# A minibinder on the sheet of a MoaF-like protein

The binder covered a stretch of β-sheet on a MoaF-like domain-containing protein from Pseudomonadota. Aromatic and aliphatic side chains made up much of this surface, while the adjoining loops offered a proline, a tyrosine and acidic groups. All structures and binding changes described here were computed, and none was measured at the bench.

Target sequence: MENQSPDTKPLFAGRSFRVDYEGLSAHNCYAEDGATIRYEIVSGPYAGASGEARCLWQQVGDGVYAISWQEADGATVVHLDDFVRGRSRAFFTAADLSFYRMVGALTALPE

Starting minibinder, 92 residues: ETVTVEVAPSIPTNVSREQLQRAARIVARRIGLPPLPRVEVRRNPRARNTYDSFFGLLRMHEVLKEAGFTEDEAVALTKLVYLAYAEAARRR

Modelled complex:
Amino acid sequence: MENQSPDTKPLFAGRSFRVDYEGLSAHNCYAEDGATIRYEIVSGPYAGASGEARCLWQQVGDGVYAISWQEADGATVVHLDDFVRGRSRAFFTAADLSFYRMVGALTALPE
Amino acid sequence: ETVTVEVAPSIPTNVSREQLQRAARIVARRIGLPPLPRVEVRRNPRARNTYDSFFGLLRMHEVLKEAGFTEDEAVALTKLVYLAYAEAARRR
Repeated sequence: MENQSPDTKPLFAGRSFRVDYEGLSAHNCYAEDGATIRYEIVSGPYAGASGEARCLWQQVGDGVYAISWQEADGATVVHLDDFVRGRSRAFFTAADLSFYRMVGALTALPE
Repeated sequence: ETVTVEVAPSIPTNVSREQLQRAARIVARRIGLPPLPRVEVRRNPRARNTYDSFFGLLRMHEVLKEAGFTEDEAVALTKLVYLAYAEAARRR
């Protein structure tokens, strides 16, 4: 007997968002099931750089999600995103274990 | 052995060959990547250069800034070193 398939989607599923950290802005686009992120950097000398990854999420508050993925080189990214207050915190551990924290605005983009 | 990077005209190349080889060595050592062979750059108006890991670019940029390159030098060298690693991976 198989478990019922998950039918709960996170509020960001199928939607796109802009994040504005100090010195770094990006567009984060989530697949309809919320399980894939595609991002594109939209500011600075590396604008146009992008990535795509399967992401895992967990709701940790009302409108607040932990969203995480790994880059191909093993680097890890965790977002703590508050979609109600429009704030994003990103935690990035590079493949060489260097650690970065970024905080900024999180804004819904039109379809 | 040599890895040749074909670069679009929009990619800055106003850095010396010596700076490029030095930057590649620094990146390899600091990030723990396999050393690149000698890197040569060829301008190609038909090249399409893409970057599929922003965090790799970010880390290389910071490493080169810590090594004393200017902001503009770090941008140019990061793009070239990143593309060199991408080309080396394709040749495998």

Each variant was built on the best design so far, the incumbent, and compared with it.

## The Tyr46 loop and the Ser50 strand

The first variant had tyrosine in place of Ser53 and arginine in place of His61. Ser53, in the binder's loop before helix 2, had grazed the target's Tyr39, Ser50 and Glu71, while His61, on that helix, lay against target Tyr46 and hydrogen-bonded to it. According to the model, the pair greatly decreased binding. The binder could no longer be placed reliably, so there were no new contacts to interpret. Either larger side chain might have crowded the interface.

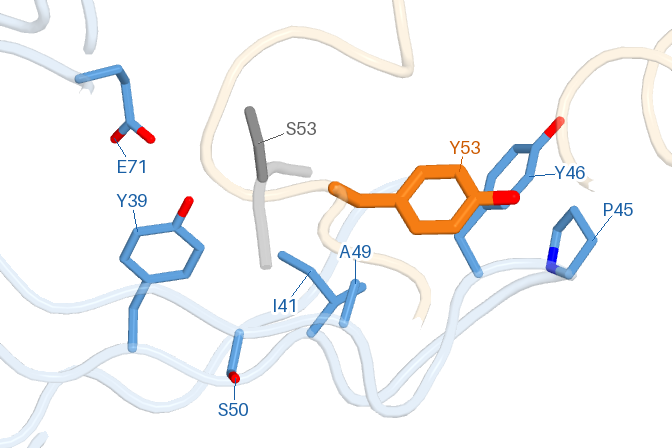
Tyrosine (orange) in place of binder Ser53 (gray), overlaid on the earlier pose, with target residues including Tyr39, Ser50 and Glu71 in blue. Only one of the repeated predictions is pictured each time, with dashes for its possible hydrogen bonds; only those that persist from model to model count as bonds in the text.

Next came valine in place of His61 and isoleucine in place of Lys79. Both original residues had leaned on target Tyr46, and Lys79, from helix 3, also hydrogen-bonded to the backbone of target Pro45. Engineered into the incumbent, these replacements loosened predicted binding severely. Again no trustworthy arrangement emerged. Neither new side chain can form hydrogen bonds, so the polar hold on this loop was probably lost.

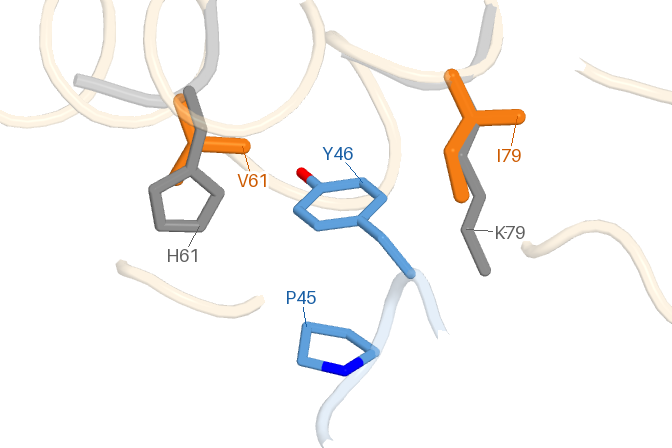
Valine in place of His61 and isoleucine in place of Lys79, overlaid on the earlier pose beside target Pro45 and Tyr46.

Leucine in place of Ile31, on helix 1, was paired with lysine in place of Asp52, in the loop. Ile31 had only brushed target Asp96, as Asp52 had the target's Ser50 and Gly51. Under these replacements, modelled binding was better, and both were kept. Leu31 settled against Asp96 and binder Arg59 gained contact with target Tyr100, while Lys52 remained peripheral. A closer fit or a more favorable charge near an acidic surface could have helped, but the two were not separated.

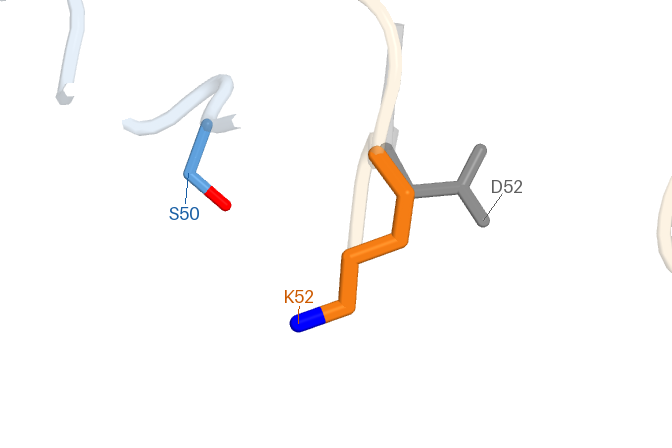
Lysine in place of Asp52, near target Ser50.

The loop then received valine in place of Thr50, which had no lasting target contact, and asparagine in place of Ser53, whose backbone in this incumbent bonded to that of target Ser50. Predicted affinity stayed about the same, and the incumbent stood. Asn53 hydrogen-bonded to target Asp73 instead. Binder Phe55 shifted from the target's Met102 toward Tyr39 and Glu71, and binder Leu58 left target Tyr100, so gains and losses may have cancelled.

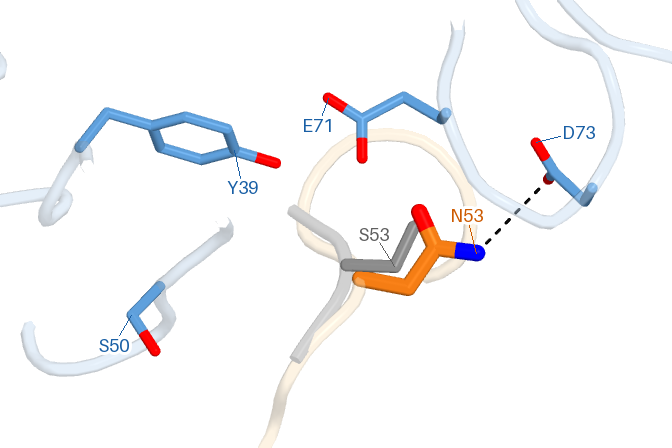
Asparagine in place of Ser53, with target Tyr39, Ser50, Glu71 and Asp73.

## The sheet face and its acidic loops

Lysine in place of Arg59 altered a well-connected residue of helix 2. The arginine had rested on the target's Ala94, Asp96, Ser98 and Tyr100, forming a salt bridge with Asp96 and hydrogen bonds to Ser98 and Tyr100. Relative to the incumbent, lysine weakened the predicted association. It kept the salt bridge and the Ser98 bond but lost Ala94 and Tyr100, and binder Leu58 also came off Tyr100. Charge alone seemed insufficient here, presumably because the broad guanidinium group can reach more partners than an amine.

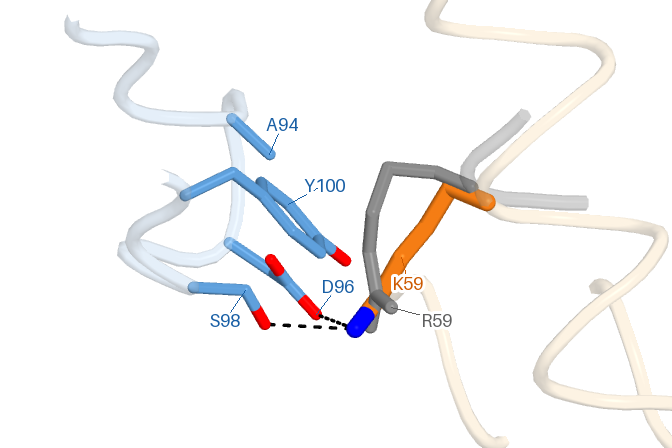
Lysine in place of Arg59, with target Ala94, Asp96, Ser98 and Tyr100.

Another variant carried lysine in place of Tyr51 and leucine in place of Phe54. Tyr51, in the loop, had covered target Ala49 and paired its backbone with target Ser50. Phe54, at the start of helix 2, had nestled among the target's Leu24, Ile41 and Tyr46. According to the model, binding decreased sharply. Lys51 hardly reached the strand, Leu54 missed Tyr46, and binder Leu58 and Arg59 lost their packing against target Tyr100. Reduced hydrophobic cover at either edited position could have been responsible.

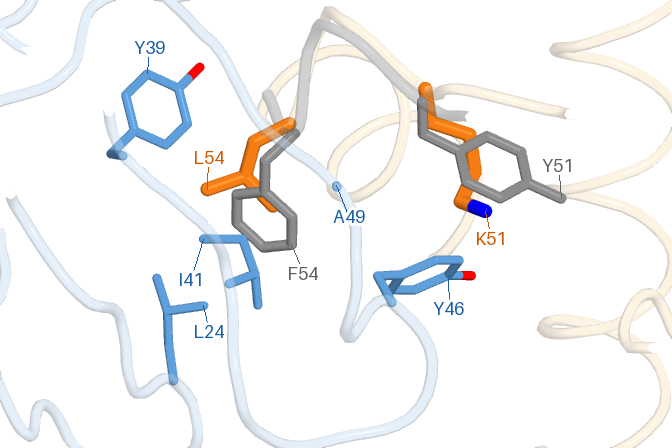
Lysine in place of Tyr51 and leucine in place of Phe54, with target Leu24, Ile41, Tyr46 and Ala49.

Arginine in place of Gly56 added a side chain where helix 2 had made no regular contact. Engineered into the incumbent, it tightened predicted binding and was carried forward. Arg56 just reached target Asp73, and binder Phe55 exchanged the target's Met102 for Tyr39 and Glu71. So light a touch explained little by itself. Attraction to the aspartate, or a steadier helix without glycine, may have contributed.

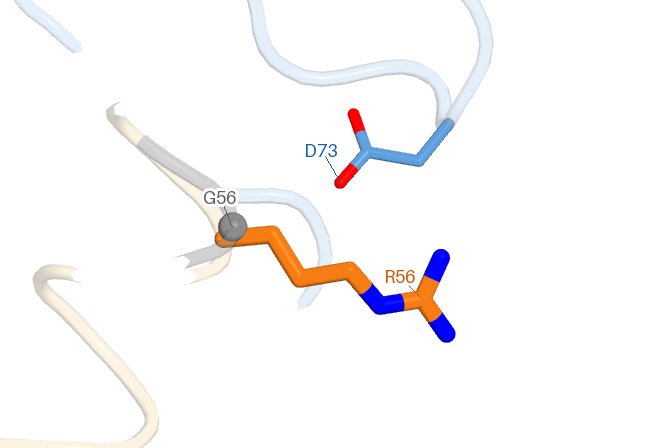
Arginine in place of Gly56, near target Asp73.

Alanine in place of Leu57 shortened the neighboring residue, which had pressed against target Tyr46. Under this replacement, computed binding was worse. Alanine still touched the tyrosine, but binder Phe55 lost target Tyr39. A methyl group probably filled the space beside the ring less well than leucine.

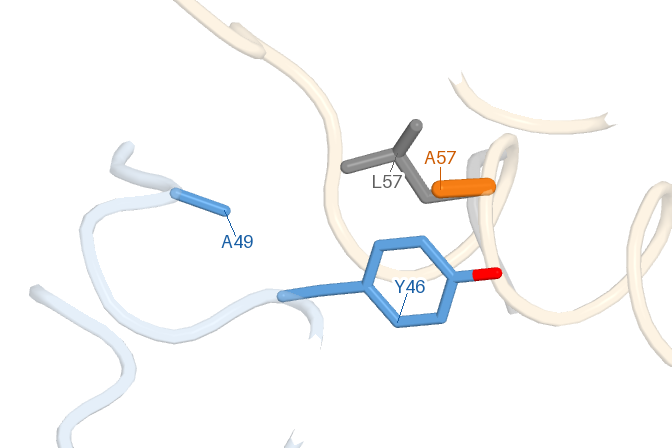
Alanine in place of Leu57, with target Tyr46 and Ala49.

Lysine in place of Phe55 came together with histidine in place of Arg59. Phe55 had sat among the target's Tyr39, Glu71, Val77 and Phe92, while Arg59 held its network around target Asp96. Predicted affinity went down steeply. Lys55 formed a salt bridge with Glu71 but gave up Tyr39 and Val77, and His59 hydrogen-bonded to Asp96 but lost target Ser98 and Tyr100. Binder Arg30 also gained a salt bridge to Asp96. The new polar contacts apparently could not repay the combined loss of the phenyl ring and the guanidinium.

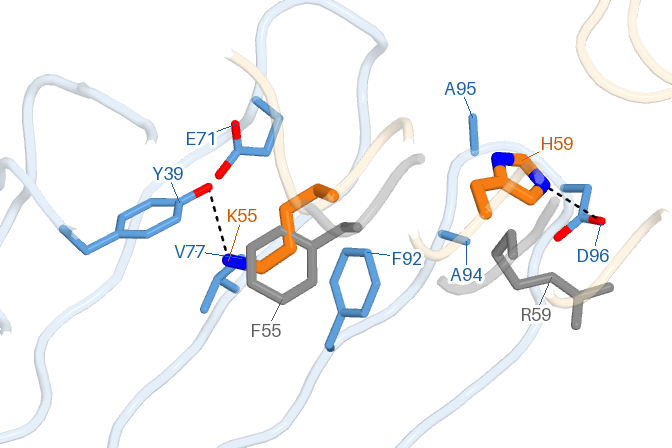
Lysine in place of Phe55 and histidine in place of Arg59, with target residues including Glu71, Val77, Phe92 and Asp96.

## The rim from Pro45 to Gly51

Tryptophan in place of Lys79 changed, on its own, the helix 3 residue that lay along target Tyr46 and bonded to the backbone of target Pro45. Relative to the incumbent, it greatly weakened the modelled association. The indole still met Tyr46, but the hydrogen bond disappeared, as did the contact between binder Phe55 and target Tyr39. This suggested that the site needed a flexible donor able to reach the carbonyl.

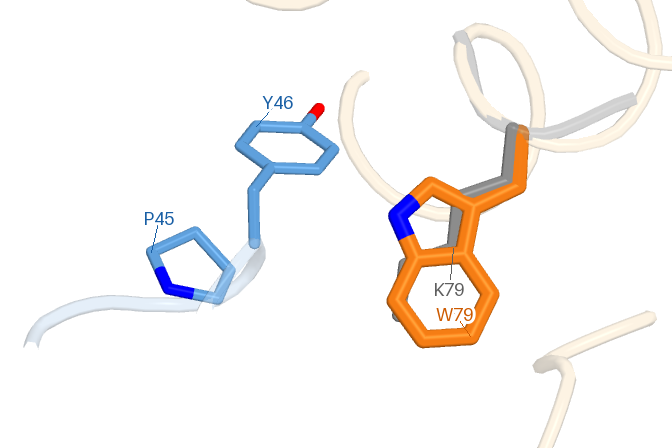
Tryptophan in place of Lys79, beside target Pro45 and Tyr46.

Histidine in place of Leu31 and serine in place of Tyr51 altered the residues resting on the target's Asp96 and Ala49, respectively. According to the model, binding decreased a great deal. His31 only skimmed Asp96, whereas Ser51 kept both the Ala49 contact and the backbone bond to target Ser50, and binder Thr78 gained a hydrogen bond to target Tyr46. These modest changes did not explain so large a drop, although both replacements removed nonpolar surface.

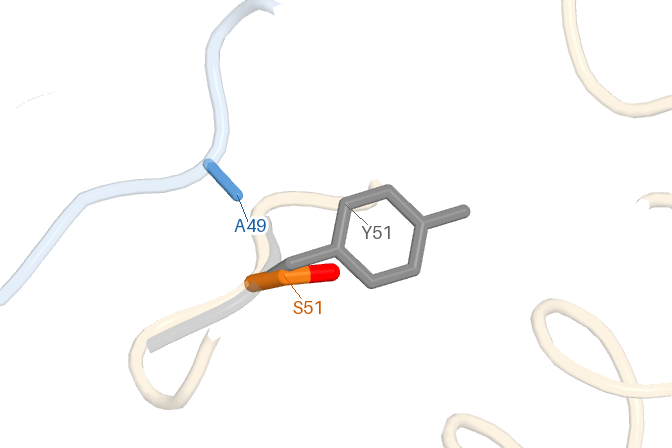
Serine in place of Tyr51, against target Ala49.

Asparagine in place of Ser53 returned, now with isoleucine in place of Val75 on helix 3. The serine had lightly touched the target's Tyr39, Ser50 and Glu71, and the valine had rested on target Pro45. Built into the incumbent, the pair tightened predicted binding, and both were retained. Asn53 lay against Glu71 and hydrogen-bonded to target Asp73, the backbone of binder Phe54 bonded to Tyr39, and Ile75 stayed on Pro45. Since the earlier asparagine variant had been neutral, the gain might have come from the larger isoleucine, or from asparagine in a setting that now included Arg56.

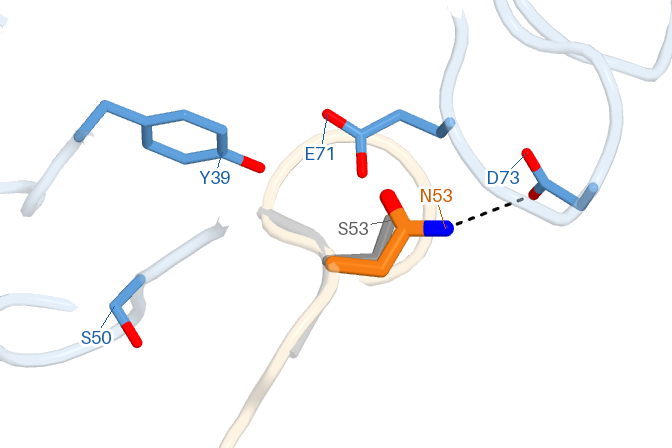
Asparagine in place of Ser53, among target Tyr39, Ser50, Glu71 and Asp73.

The following variant had isoleucine in place of Tyr51 and tyrosine in place of Lys52. Tyr51 had held the target's Ala49 and Ser50, while Lys52 made glancing contacts with the target's Tyr39, Ser50, Gly51 and Glu71. Under these replacements, expected binding was much worse. Ile51 kept the backbone bond but lost Ala49. Binder Asn53 left Glu71 and paired with the Ser50 backbone, and binder Phe54 lost its bond to Tyr39. The β-branched residue or the exchange of a charge for a ring may have reseated the loop.

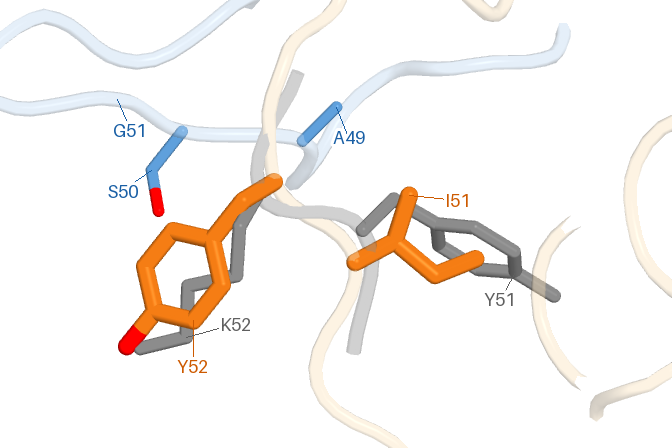
Isoleucine in place of Tyr51 and tyrosine in place of Lys52, along target Ala49, Ser50 and Gly51.

## The Tyr100 patch and the rim

Methionine in place of Leu58 changed a helix 2 residue that had leaned on target Tyr100. Predicted affinity stayed essentially level, so leucine remained. Methionine reached target Phe92 as well as Tyr100, but its greater flexibility may have offset the added contact.

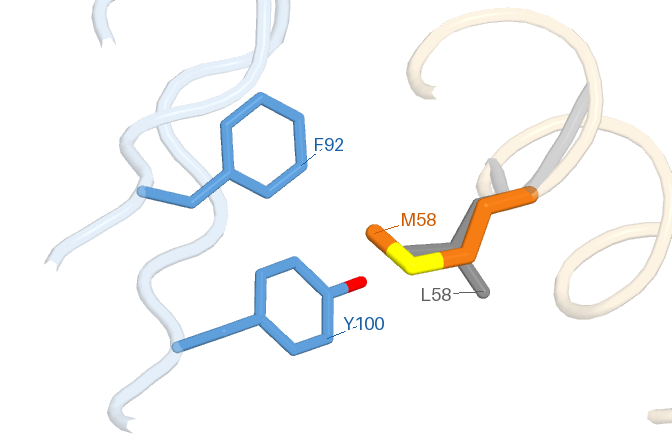
Methionine in place of Leu58, with target Phe92 and Tyr100.

Arginine in place of Glu18, a helix 1 position with no persistent target contact, accompanied leucine in place of Tyr51, the residue over target Ala49. Relative to the incumbent, they did not appreciably alter the computed association and were not adopted. Leu51 preserved the Ala49 contact and the backbone bond to target Ser50, with which binder Asn53 now also paired. An aromatic ring therefore appeared dispensable at position 51.

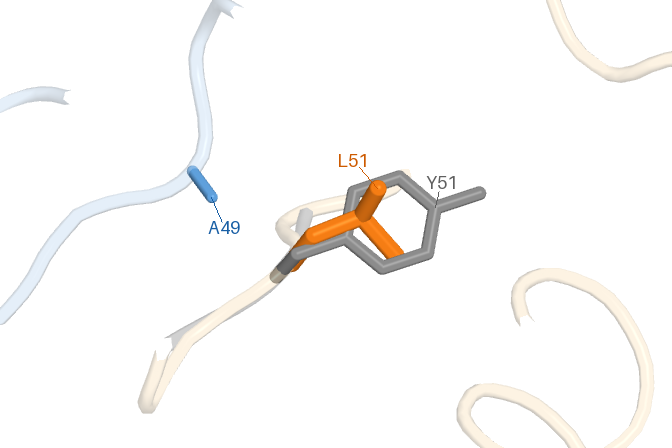
Leucine in place of Tyr51, against target Ala49.

Valine in place of Leu57 and leucine in place of Ile75 reshaped the side chains lying on the target's Tyr46 and Pro45, respectively. Introduced into the incumbent, they loosened predicted binding drastically. Both contacts survived and Leu75 even reached Tyr46, though the backbone of binder Phe54 lost its bond to target Tyr39. The contacts accounted poorly for the size of the effect. A need for leucine's reach at position 57 would fit the alanine result too, but Leu75 could have shared the blame.

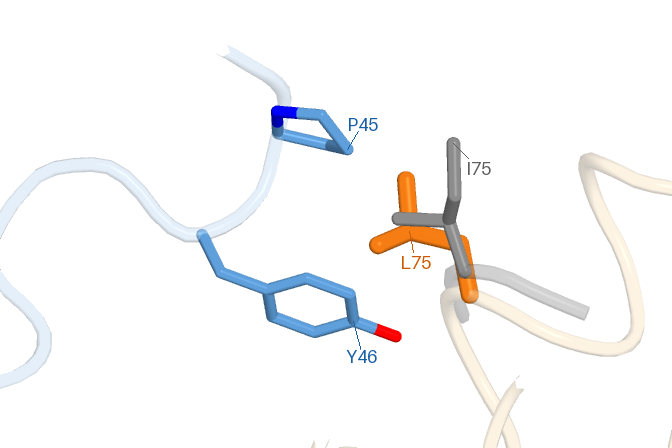
Leucine in place of Ile75, beside target Pro45 and Tyr46.

Helix 2 then received tyrosine in place of Arg59 and alanine in place of Glu62. Both original residues had touched and hydrogen-bonded to target Tyr100, and the arginine also bonded to the target's Asp96 and Ser98. Under this pair, modelled binding was far worse. Tyr59 lay on the target's Ala95 and Asp96 without those polar bonds, and Ala62 scarcely reached Tyr100. Binder Leu31 and Asn53 lost packing as well. Dismantling the polar network was the likely cause, though neither replacement's share could be isolated.

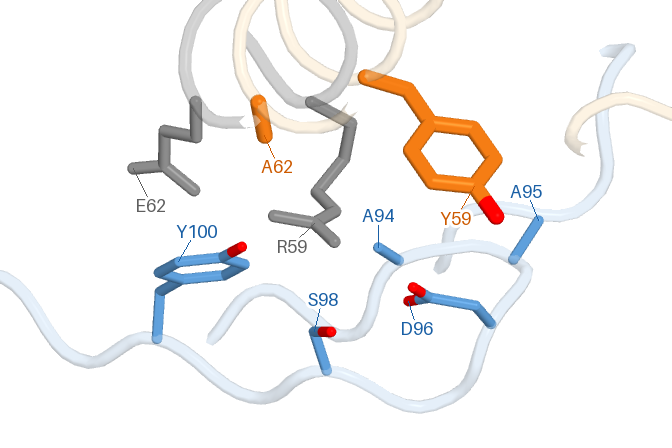
Tyrosine in place of Arg59 and alanine in place of Glu62, with target Ala95, Asp96, Ser98 and Tyr100.

Phenylalanine in place of Tyr51 removed the hydroxyl from the ring covering target Ala49. According to the model, this left binding practically unaffected, and tyrosine was retained. The Ala49 contact and the backbone bond to target Ser50 both persisted, suggesting that the hydroxyl contributed little.

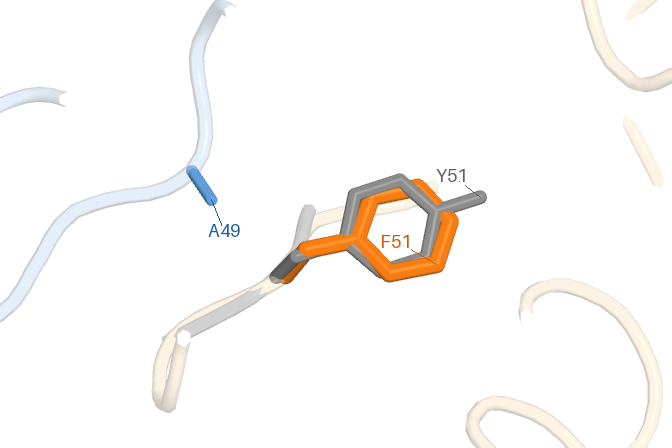
Phenylalanine in place of Tyr51, against target Ala49.

## The whole interface

The best design carried leucine in place of Ile31, lysine in place of Asp52, asparagine in place of Ser53, arginine in place of Gly56 and isoleucine in place of Val75. It was predicted to bind far better than the starting design. Its interface was modelled with confidence and included a salt bridge from binder Arg56 to target Asp73.

Final sequence: ETVTVEVAPSIPTNVSREQLQRAARIVARRLGLPPLPRVEVRRNPRARNTYKNFFRLLRMHEVLKEAGFTEDEAIALTKLVYLAYAEAARRR

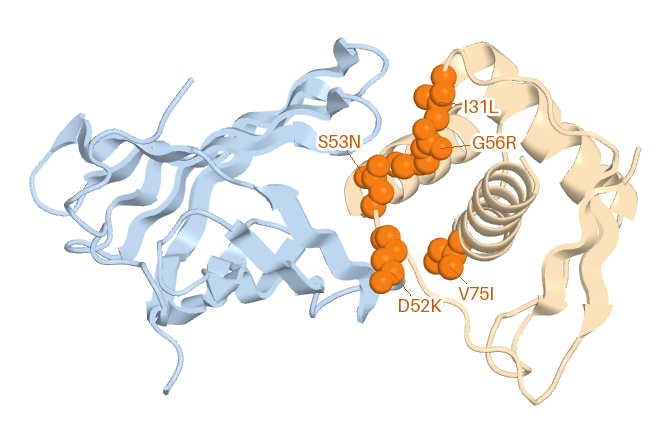
The final complex, with the target in pale blue, the binder in pale orange and the side chains that differ from the start as orange spheres.

## What the target wants from a binder

The predictions favored a hydrophobic center on helix 2, with Phe54 against the target's Leu24, Ile41 and Tyr46, Phe55 over the target's Tyr39, Val77 and Phe92, and Leu57 on Tyr46. The phenylalanines were replaced only alongside other residues, so their individual importance remained an inference. Position 58 accepted leucine or methionine. At position 51, tyrosine, phenylalanine or leucine served to cover target Ala49 while the backbone paired with target Ser50.

Around that center, the models preferred specific polar partners. The clearest were Arg59, spanning the target's Asp96, Ser98 and Tyr100, and Lys79, reaching the backbone of target Pro45. Support for His61 on target Tyr46 and Glu62 on target Tyr100 came only from paired replacements. Arginine at position 56 suited the neighborhood of target Asp73, while Leu31 with Lys52, and Asn53 with Ile75, were favored as pairs.

The predictions argued against shortening Leu57, exchanging Arg59 even for lysine, or trading the amine of Lys79 for a bulky ring. Less directly, they disfavored lysine at the hydrophobic positions 51 and 55, and serine or isoleucine at 51. Predicted gains came from changes around the established contacts that left the aromatic center and its polar anchors in place.